Designing a minibinder against a cupin protein

The target is a cupin domain-containing protein from Methylobacterium.

Target sequence: MNVLDHARQDVEAWREGVDTRMRVSALTNAHQLCIFEQFCAPGLGAPVHIHAVEEVLEVMEGQAEITLGDESRVVTADQSVVIPAGMRHGFRNIGTGILKVRATLAAAIFEASYDGRGEVSRRYTPP

Starting binder sequence: DEYLENFIKLTVIIIVYDPDPATKQRHLSTLEKIKEEQKDDKELVDRIDEFIELFKSGKTEEAEKVFNN

Predicted starting complex, target first:
Amino acid sequence: MNVLDHARQDVEAWREGVDTRMRVSALTNAHQLCIFEQFCAPGLGAPVHIHAVEEVLEVMEGQAEITLGDESRVVTADQSVVIPAGMRHGFRNIGTGILKVRATLAAAIFEASYDGRGEVSRRYTPP
Amino acid sequence: DEYLENFIKLTVIIIVYDPDPATKQRHLSTLEKIKEEQKDDKELVDRIDEFIELFKSGKTEEAEKVFNN
Repeated sequence: MNVLDHARQDVEAWREGVDTRMRVSALTNAHQLCIFEQFCAPGLGAPVHIHAVEEVLEVMEGQAEITLGDESRVVTADQSVVIPAGMRHGFRNIGTGILKVRATLAAAIFEASYDGRGEVSRRYTPP
Repeated sequence: DEYLENFIKLTVIIIVYDPDPATKQRHLSTLEKIKEEQKDDKELVDRIDEFIELFKSGKTEEAEKVFNN
């Protein structure tokens, strides 16, 4: 049994004002999902994007405006949103402190395509 | 559609790079569903078929390039 100590895992600068900790991925022997956290400064978060897989996005602390398709909702601590594969979504911190979210993707690697730039991101793939 | 093409690119990324065979197979099945839904787009159907053929024959680097224009 390999126990992951998340307190010892690195926090990565993901984009301006957004830091990420990858908690569980293919690099830590997951096969069918990954789990990561993001720490977002006020006003910041994730621009509109898609994944090829389903996501569960949970607000752990703070207040987020989460956009899914054409709908936006305020989501707060201990609440989650299920994001279907291929659905455009994003979020931003609408509070005054750090927004902490936890995301689960239905694949062991990270992939995303961001709106407006044709940007495709691929992370945490084994060598 | 730009979003459909980007979704296919992400699906291809999972098929090529995800280490789990069941995950790869699930996403190969997703490409088959897209092919049926888009059956009137012959260029797209042909590109999906080319990708699948190259991938299944072990030509993974060539397969990935089908959608990496």

All structures and effects on binding here are a model's predictions, presumably reasonable but not measured.

1. Does the D20→V variant bind the target more tightly than the baseline, which for now is the starting design? Prediction: no, far less tightly. Both side chains at this binder loop position rest against target H31, so the contacts do not explain the drop. A branched, nonpolar valine may suit the loop poorly. D20 stays.

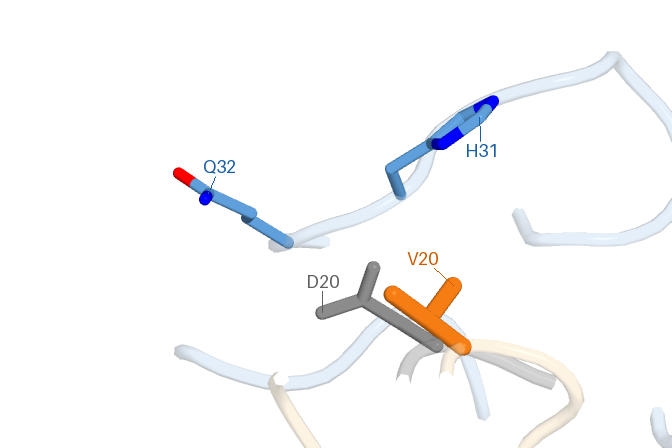
D20→V beside target H31 and Q32, with the old side chain in gray, the new one in orange and target residues in blue. In every panel, a dashed line is a polar contact in that particular model; the discussion ignores those that don't recur across predictions.

2. T11→S: keep or toss, binding-wise? Prediction: either, as binding is about the same. In the binder's first helix, threonine only grazes target A52, and serine, a methyl group smaller, does likewise. Binder H27 comes to rest on target A52 without evident benefit. The baseline retains T11.

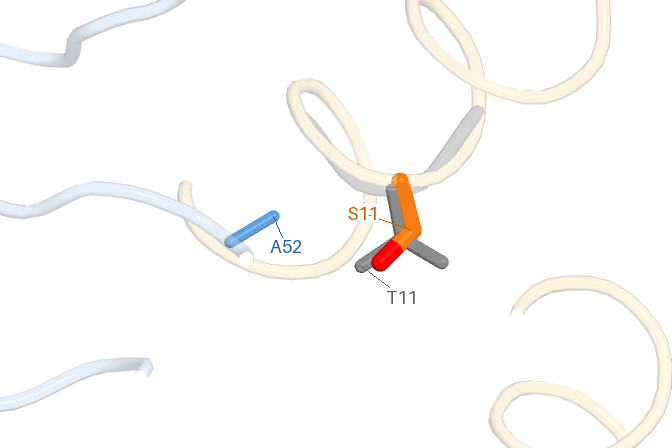
T11→S next to target A52.

3. Rate D18→F: helps, hurts, or neutral? Prediction: hurts badly. Binder D18, in the loop after the first helix, hydrogen bonds to the backbone of target A108. A phenylalanine side chain cannot make that bond and may be too bulky here, but the variant's placement is too uncertain to read new contacts from. The edit is dropped.

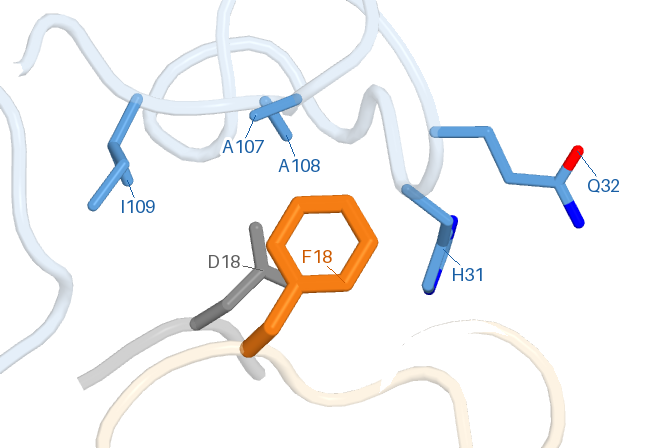
D18→F among target H31, Q32, A107, A108 and I109.

4. True or false: compared with the baseline, N6→Q + F7→Q + I13→V changes binding very little? Prediction: false; binding deteriorates. All three edits lie in the first helix. Binder Q6 preserves the hydrogen bond to target S113, but where F7 lies against target I50, A52, A85 and G86, Q7 merely brushes I50. The shorter V13 keeps target R122 and loses V120, and binder Y3 parts from target D115. Lost nonpolar contact is a likely cause, though no single edit can be blamed. None is kept.

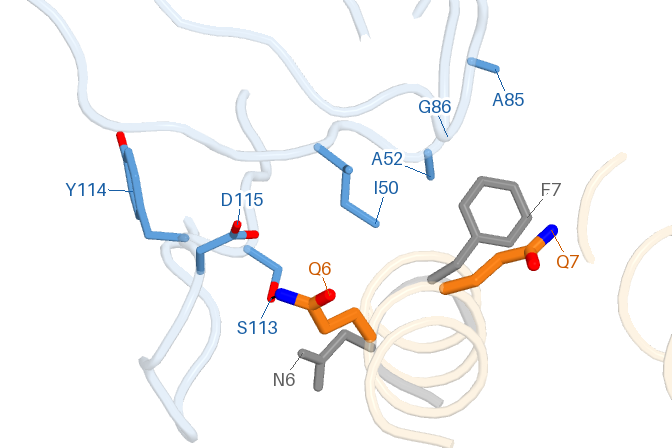
N6→Q + F7→Q near target I50, A52, A85, G86 and S113.

5. Does N6→H + F7→M + I14→M make the binder hold the target more tightly than the baseline does? Prediction: no, less tightly. Binder H6 still hydrogen bonds to target S113, while M7 retains only target A52 from the patch the ring covered. M14 extends beyond target E111 to A107 and I109, and binder D18 loses its bond to target A108. As in trial 4, a setback accompanies the loss of F7, which suggests that the ring matters without isolating its effect. The baseline stands.

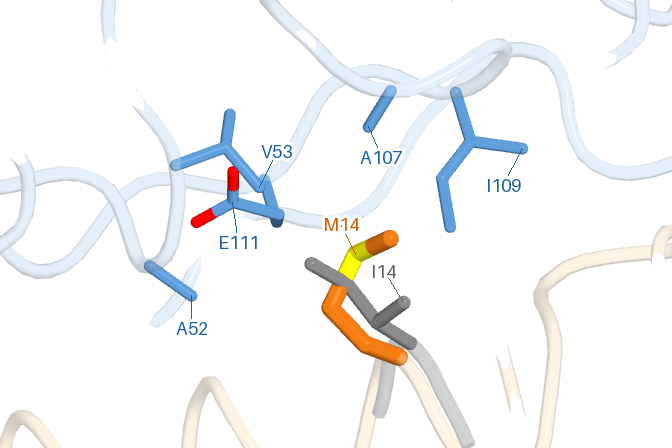
I14→M with target A52, V53, A107, I109 and E111.

6. T11→N: keep or toss? Prediction: keep; binding improves greatly. Asparagine, like threonine, only skims target A52, and the contacts shift elsewhere. Binder Y3 gives up hydrogen bonds to target R88 and D115 and bonds to the backbone of target G86, while binder D18 settles against target I109. The amide may alter how the first helix sits in a way serine does not, but its own contacts do not explain the gain. N11 enters the baseline.

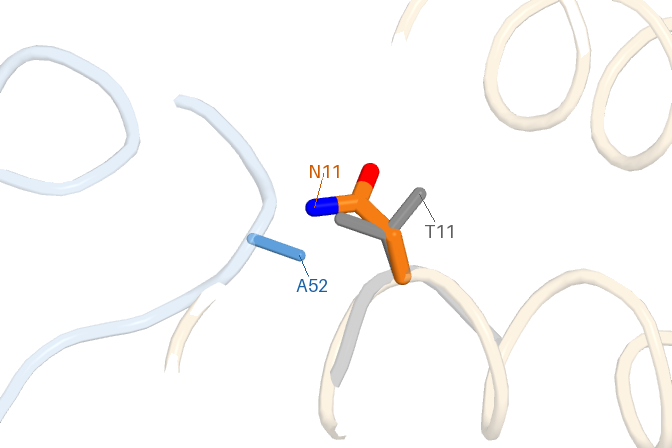
T11→N next to target A52.

7. Does D18→E help, hurt, or come out neutral? Prediction: neutral. The longer acid keeps the hydrogen bond to the backbone of target A108 and leans on target A107 and A108 in place of I109. Binder P19 shifts from target P126 toward H31 and A108, binder I14 picks up target I109, and binder R26 loses its bond to the backbone of target A106. These gains and losses may cancel. D18 stays.

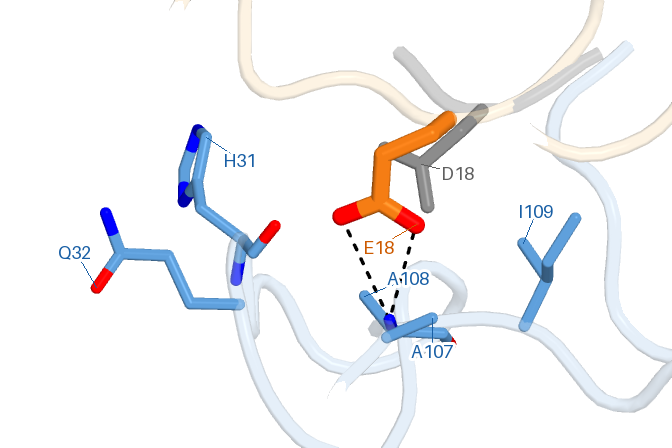
D18→E among target H31, Q32, A107, A108 and I109.

8. True or false: Y17→F makes little difference to binding? Prediction: true. At the end of the first helix, either ring lies against target R122 and T125. The tyrosine hydroxyl therefore seems to add little. The baseline keeps Y17.

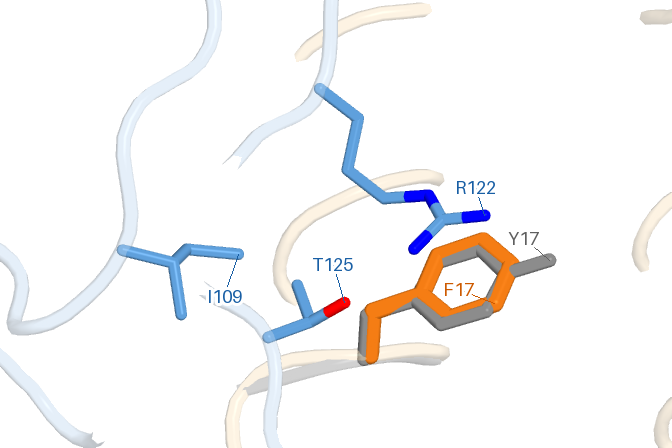
Y17→F beside target I109, R122 and T125.

9. Does the Y3→N variant bind more tightly than the baseline? Prediction: no, about as tightly. Near the start of the first helix, asparagine keeps the hydrogen bond to the backbone of target G86, and it rests on target R88 where the ring rested on I50 and G86. Binder F7 trades target I50 for A85, and binder D18 loses its bond to target A108. A ring appears optional at this position, but Y3 stays.

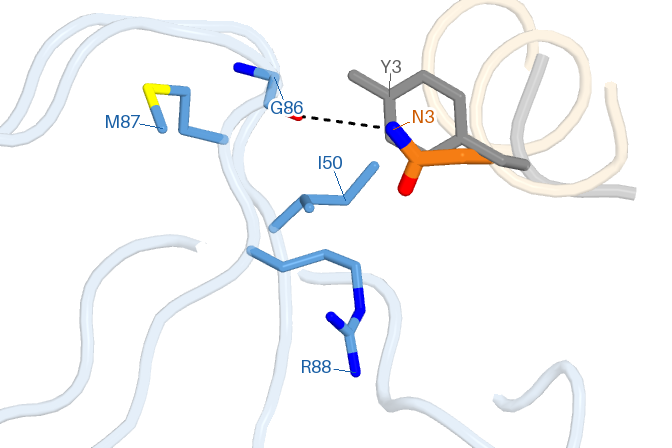
Y3→N with target I50, G86, M87 and R88.

10. Y17→W: keep or toss, as far as binding goes? Prediction: either; binding is essentially unaffected. The larger ring meets target R122 and T125 just as tyrosine does, so its extra surface finds no new partner. The edit is not carried forward.

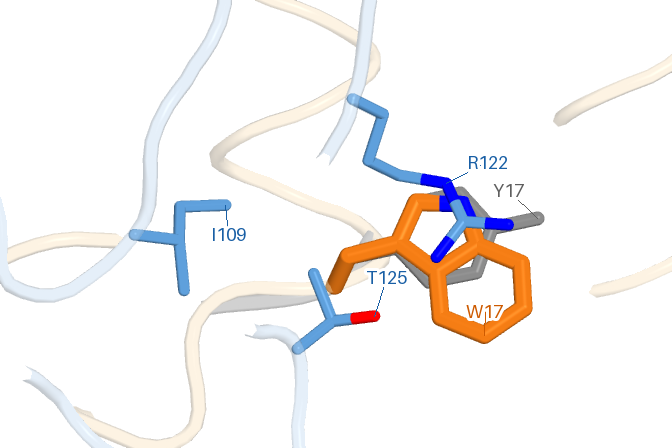
Y17→W beside target I109, R122 and T125.

11. Rate D18→S: helps, hurts, or neutral? Prediction: helps. Serine gives up aspartate's hydrogen bond to target A108 and sits only lightly against target H31 and I109. Its neighbors adjust: binder P19 exchanges target P126 for A108, and binder D20 gains target Q32. Since glutamate is neutral here and phenylalanine very harmful, a small side chain may let the loop settle better. S18 joins the baseline.

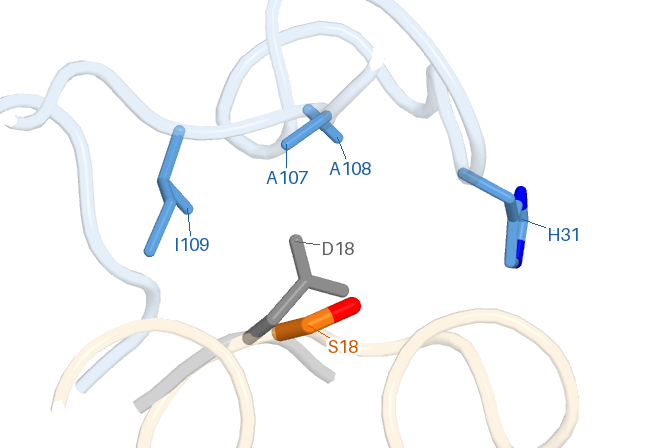
D18→S among target H31, A107, A108 and I109.

12. True or false: D20→S + H27→Q + N68→F leaves binding much as it is in the baseline? Prediction: false; binding improves. In the loop, S20 stays on target H31 but loses aspartate's hydrogen bond to target Q32. In the second helix, Q27 hydrogen bonds to the backbone of target A52, a residue that histidine simply leaned on. In the fourth helix, F68 reaches target V120, whereas asparagine had no lasting contact. Binder K9 leaves target V120, and binder I14 gains target A107. The new bond and the nonpolar contact are both plausible contributors, but the credit cannot be divided. All three edits enter the baseline.

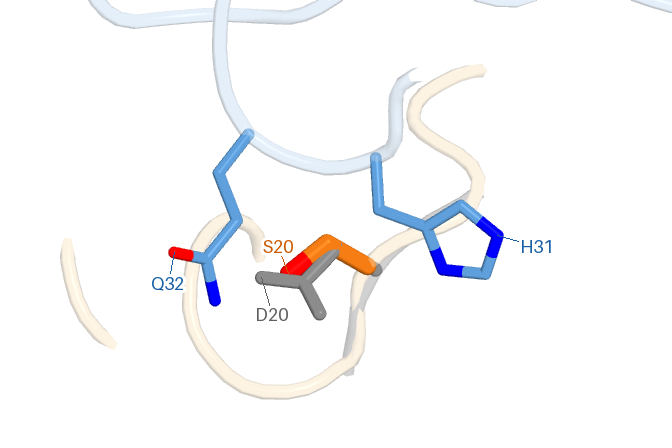
D20→S beside target H31 and Q32.

13. On this updated baseline, does Y17→F give tighter binding? Prediction: no, it is about as tight. Phenylalanine again matches tyrosine's contacts with target R122 and T125, and binder I13 slips off target V120 at no clear cost. The hydroxyl looks dispensable in this setting too. Y17 stays.

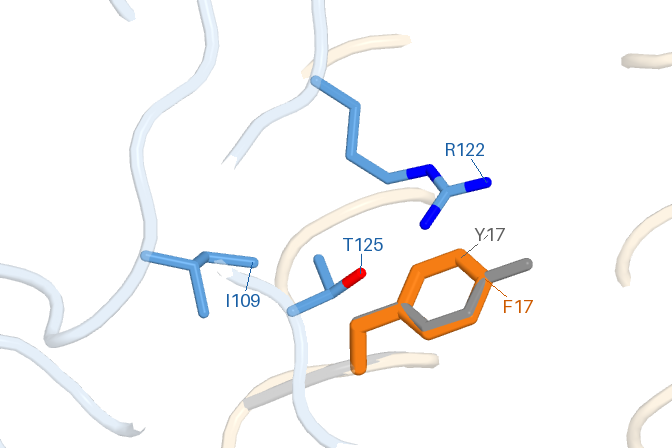
Y17→F with target I109, R122 and T125.

14. E2→D: keep or toss? Prediction: either, since binding hardly moves. Binder E2, at the start of the first helix, only grazes target R117, and the shorter aspartate has no stable contact. Despite the opposite charges, that pairing seems to contribute little. The baseline retains E2.

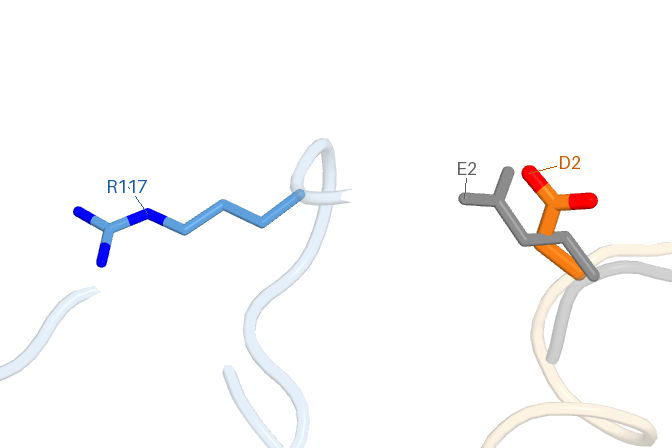
E2→D near target R117.

15. Is I14→V helpful, harmful, or neutral? Prediction: neutral. Isoleucine in the first helix touches target A107 and E111, while the smaller valine reaches only E111. The contact with A107 appears expendable. I14 stays.

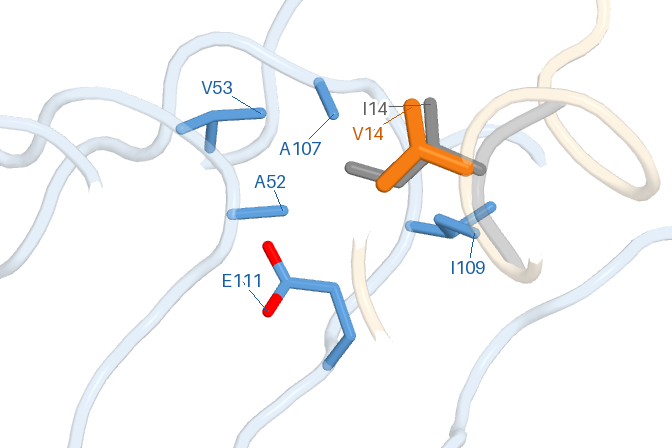
I14→V with target A52, V53, A107, I109 and E111.

16. True or false: S29→A changes binding very little? Prediction: true. Neither residue at this position in the second helix makes lasting contact with the target, so removing the hydroxyl takes nothing from the interface. The baseline is unchanged.

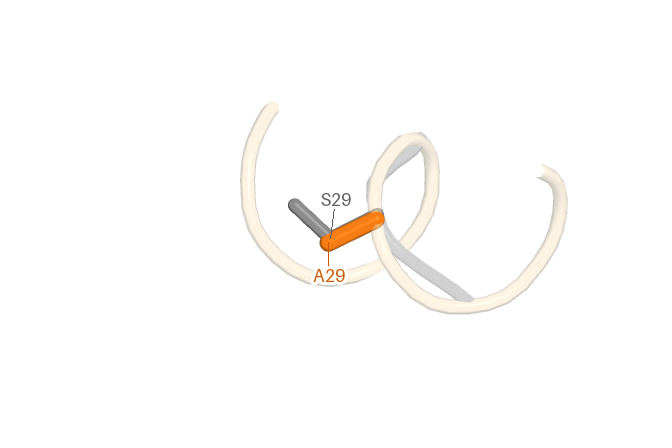
S29→A, with no target residue near enough to draw.

17. Does the L10→I variant bind more tightly than the baseline? Prediction: no, about equally. Binder L10 sits at the heart of the interface, against target I50, H51, A52, E111, A112, S113 and V120, and isoleucine reaches them all. Binder I14 gains target I109 as binder N6 loses target V120. The site seems to accept either branching pattern in a nonpolar side chain of this size. L10 stays.

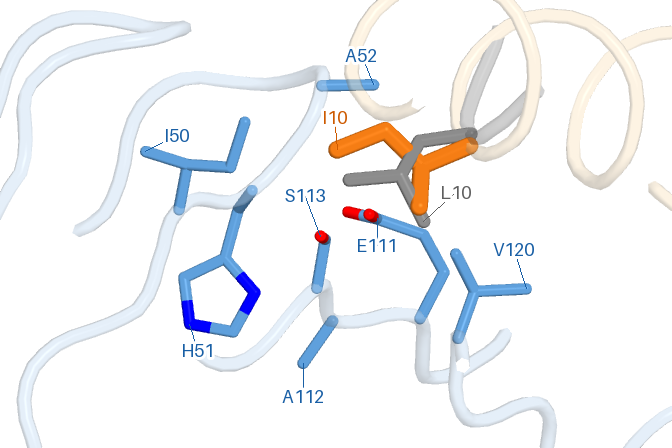
L10→I among target I50, H51, A52, E111, A112, S113 and V120.

18. I13→L + Y17→F + Q27→Y: keep or toss, binding-wise? Prediction: toss; binding worsens sharply. Binder L13 holds target R122 but loses V120, and F17 keeps tyrosine's contacts. Y27 lies against target V53, giving up glutamine's bond to the backbone of target A52. Binder R26 also loses its bond to target A106, although binder I14 gains target V53 and I109. Because Y17→F alone is neutral, suspicion falls on the other edits or the combination; a bulky Y27 may unseat the second helix. The baseline stands.

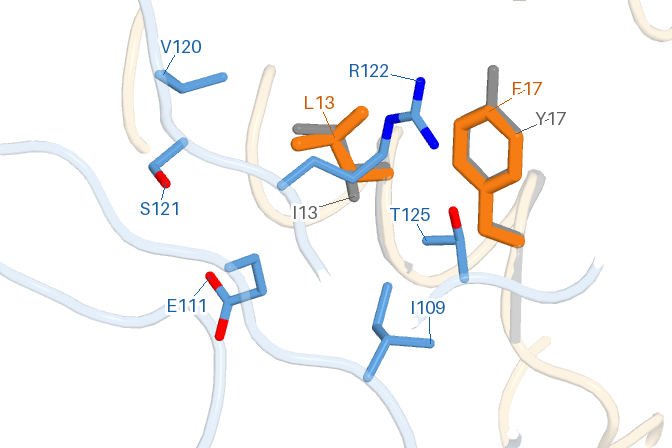
I13→L + Y17→F near target I109, E111, V120, R122 and T125.

19. Rate Y3→D + L10→H + Y17→K: helps, hurts, or neutral? Prediction: hurts. Binder D3 loses tyrosine's hold on target I50, G86 and R88. H10 hydrogen bonds to target E111 and S113 but no longer touches target H51, and K17 keeps target T125 while losing R122. Binder E64 forms a salt bridge with target R122. The new polar contacts may fail to repay the lost ring contacts and the cost of burying histidine, though the edits are not tested separately. None is kept.

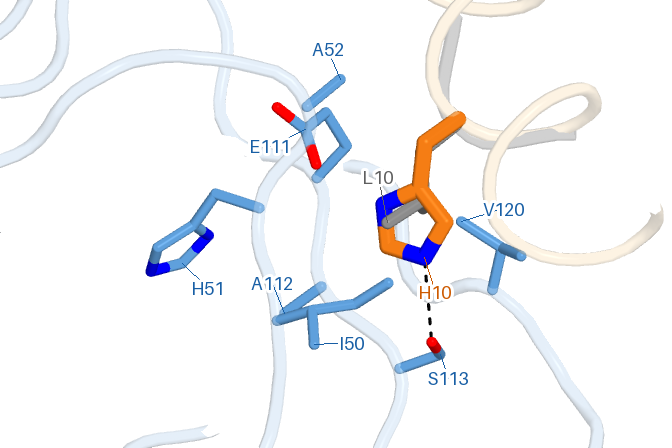
L10→H among target I50, H51, A52, E111, A112, S113 and V120.

The best design overall is the baseline set in trial 12. It carries T11→N + D18→S + D20→S + H27→Q + N68→F and is predicted to bind far better than the starting design, with a confidently modelled interface.

Final binder sequence: DEYLENFIKLNVIIIVYSPSPATKQRQLSTLEKIKEEQKDDKELVDRIDEFIELFKSGKTEEAEKVFFN

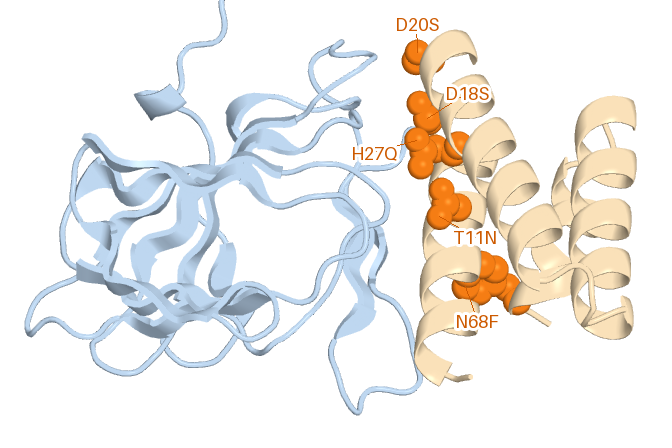
The whole final complex, with the target in pale blue, the binder in pale orange and side chains that differ from the start as orange spheres.

What does this target want from a binder? The predictions favor a first helix with a largely nonpolar face. Leucine or isoleucine at binder position 10 sits between target I50 to A52 and E111 to S113. Around it, F7 covers target I50, A52 and G86, I13 meets target V120 and R122, and isoleucine or valine at 14 meets target E111. Tyrosine, phenylalanine and tryptophan all serve at 17, against target R122 and T125. Binder Y3 and N6 add hydrogen bonds to target G86 and S113, and asparagine also works at 3. Asparagine is strongly favored at 11, despite its slight direct contact.

Beyond that helix, the predictions favor a small polar residue at binder position 18, next to P19, which rests on target A26, H31 and A108. They favor S20, Q27 and F68 as a set, with binder R26 and Q27 bonding to the target backbone and F68 covering target V120. They disfavor phenylalanine at 18 and valine at 20. On the weaker evidence of combined edits, they also argue against replacing F7 or I13, and against aspartate at 3, histidine at 10, lysine at 17 and tyrosine at 27.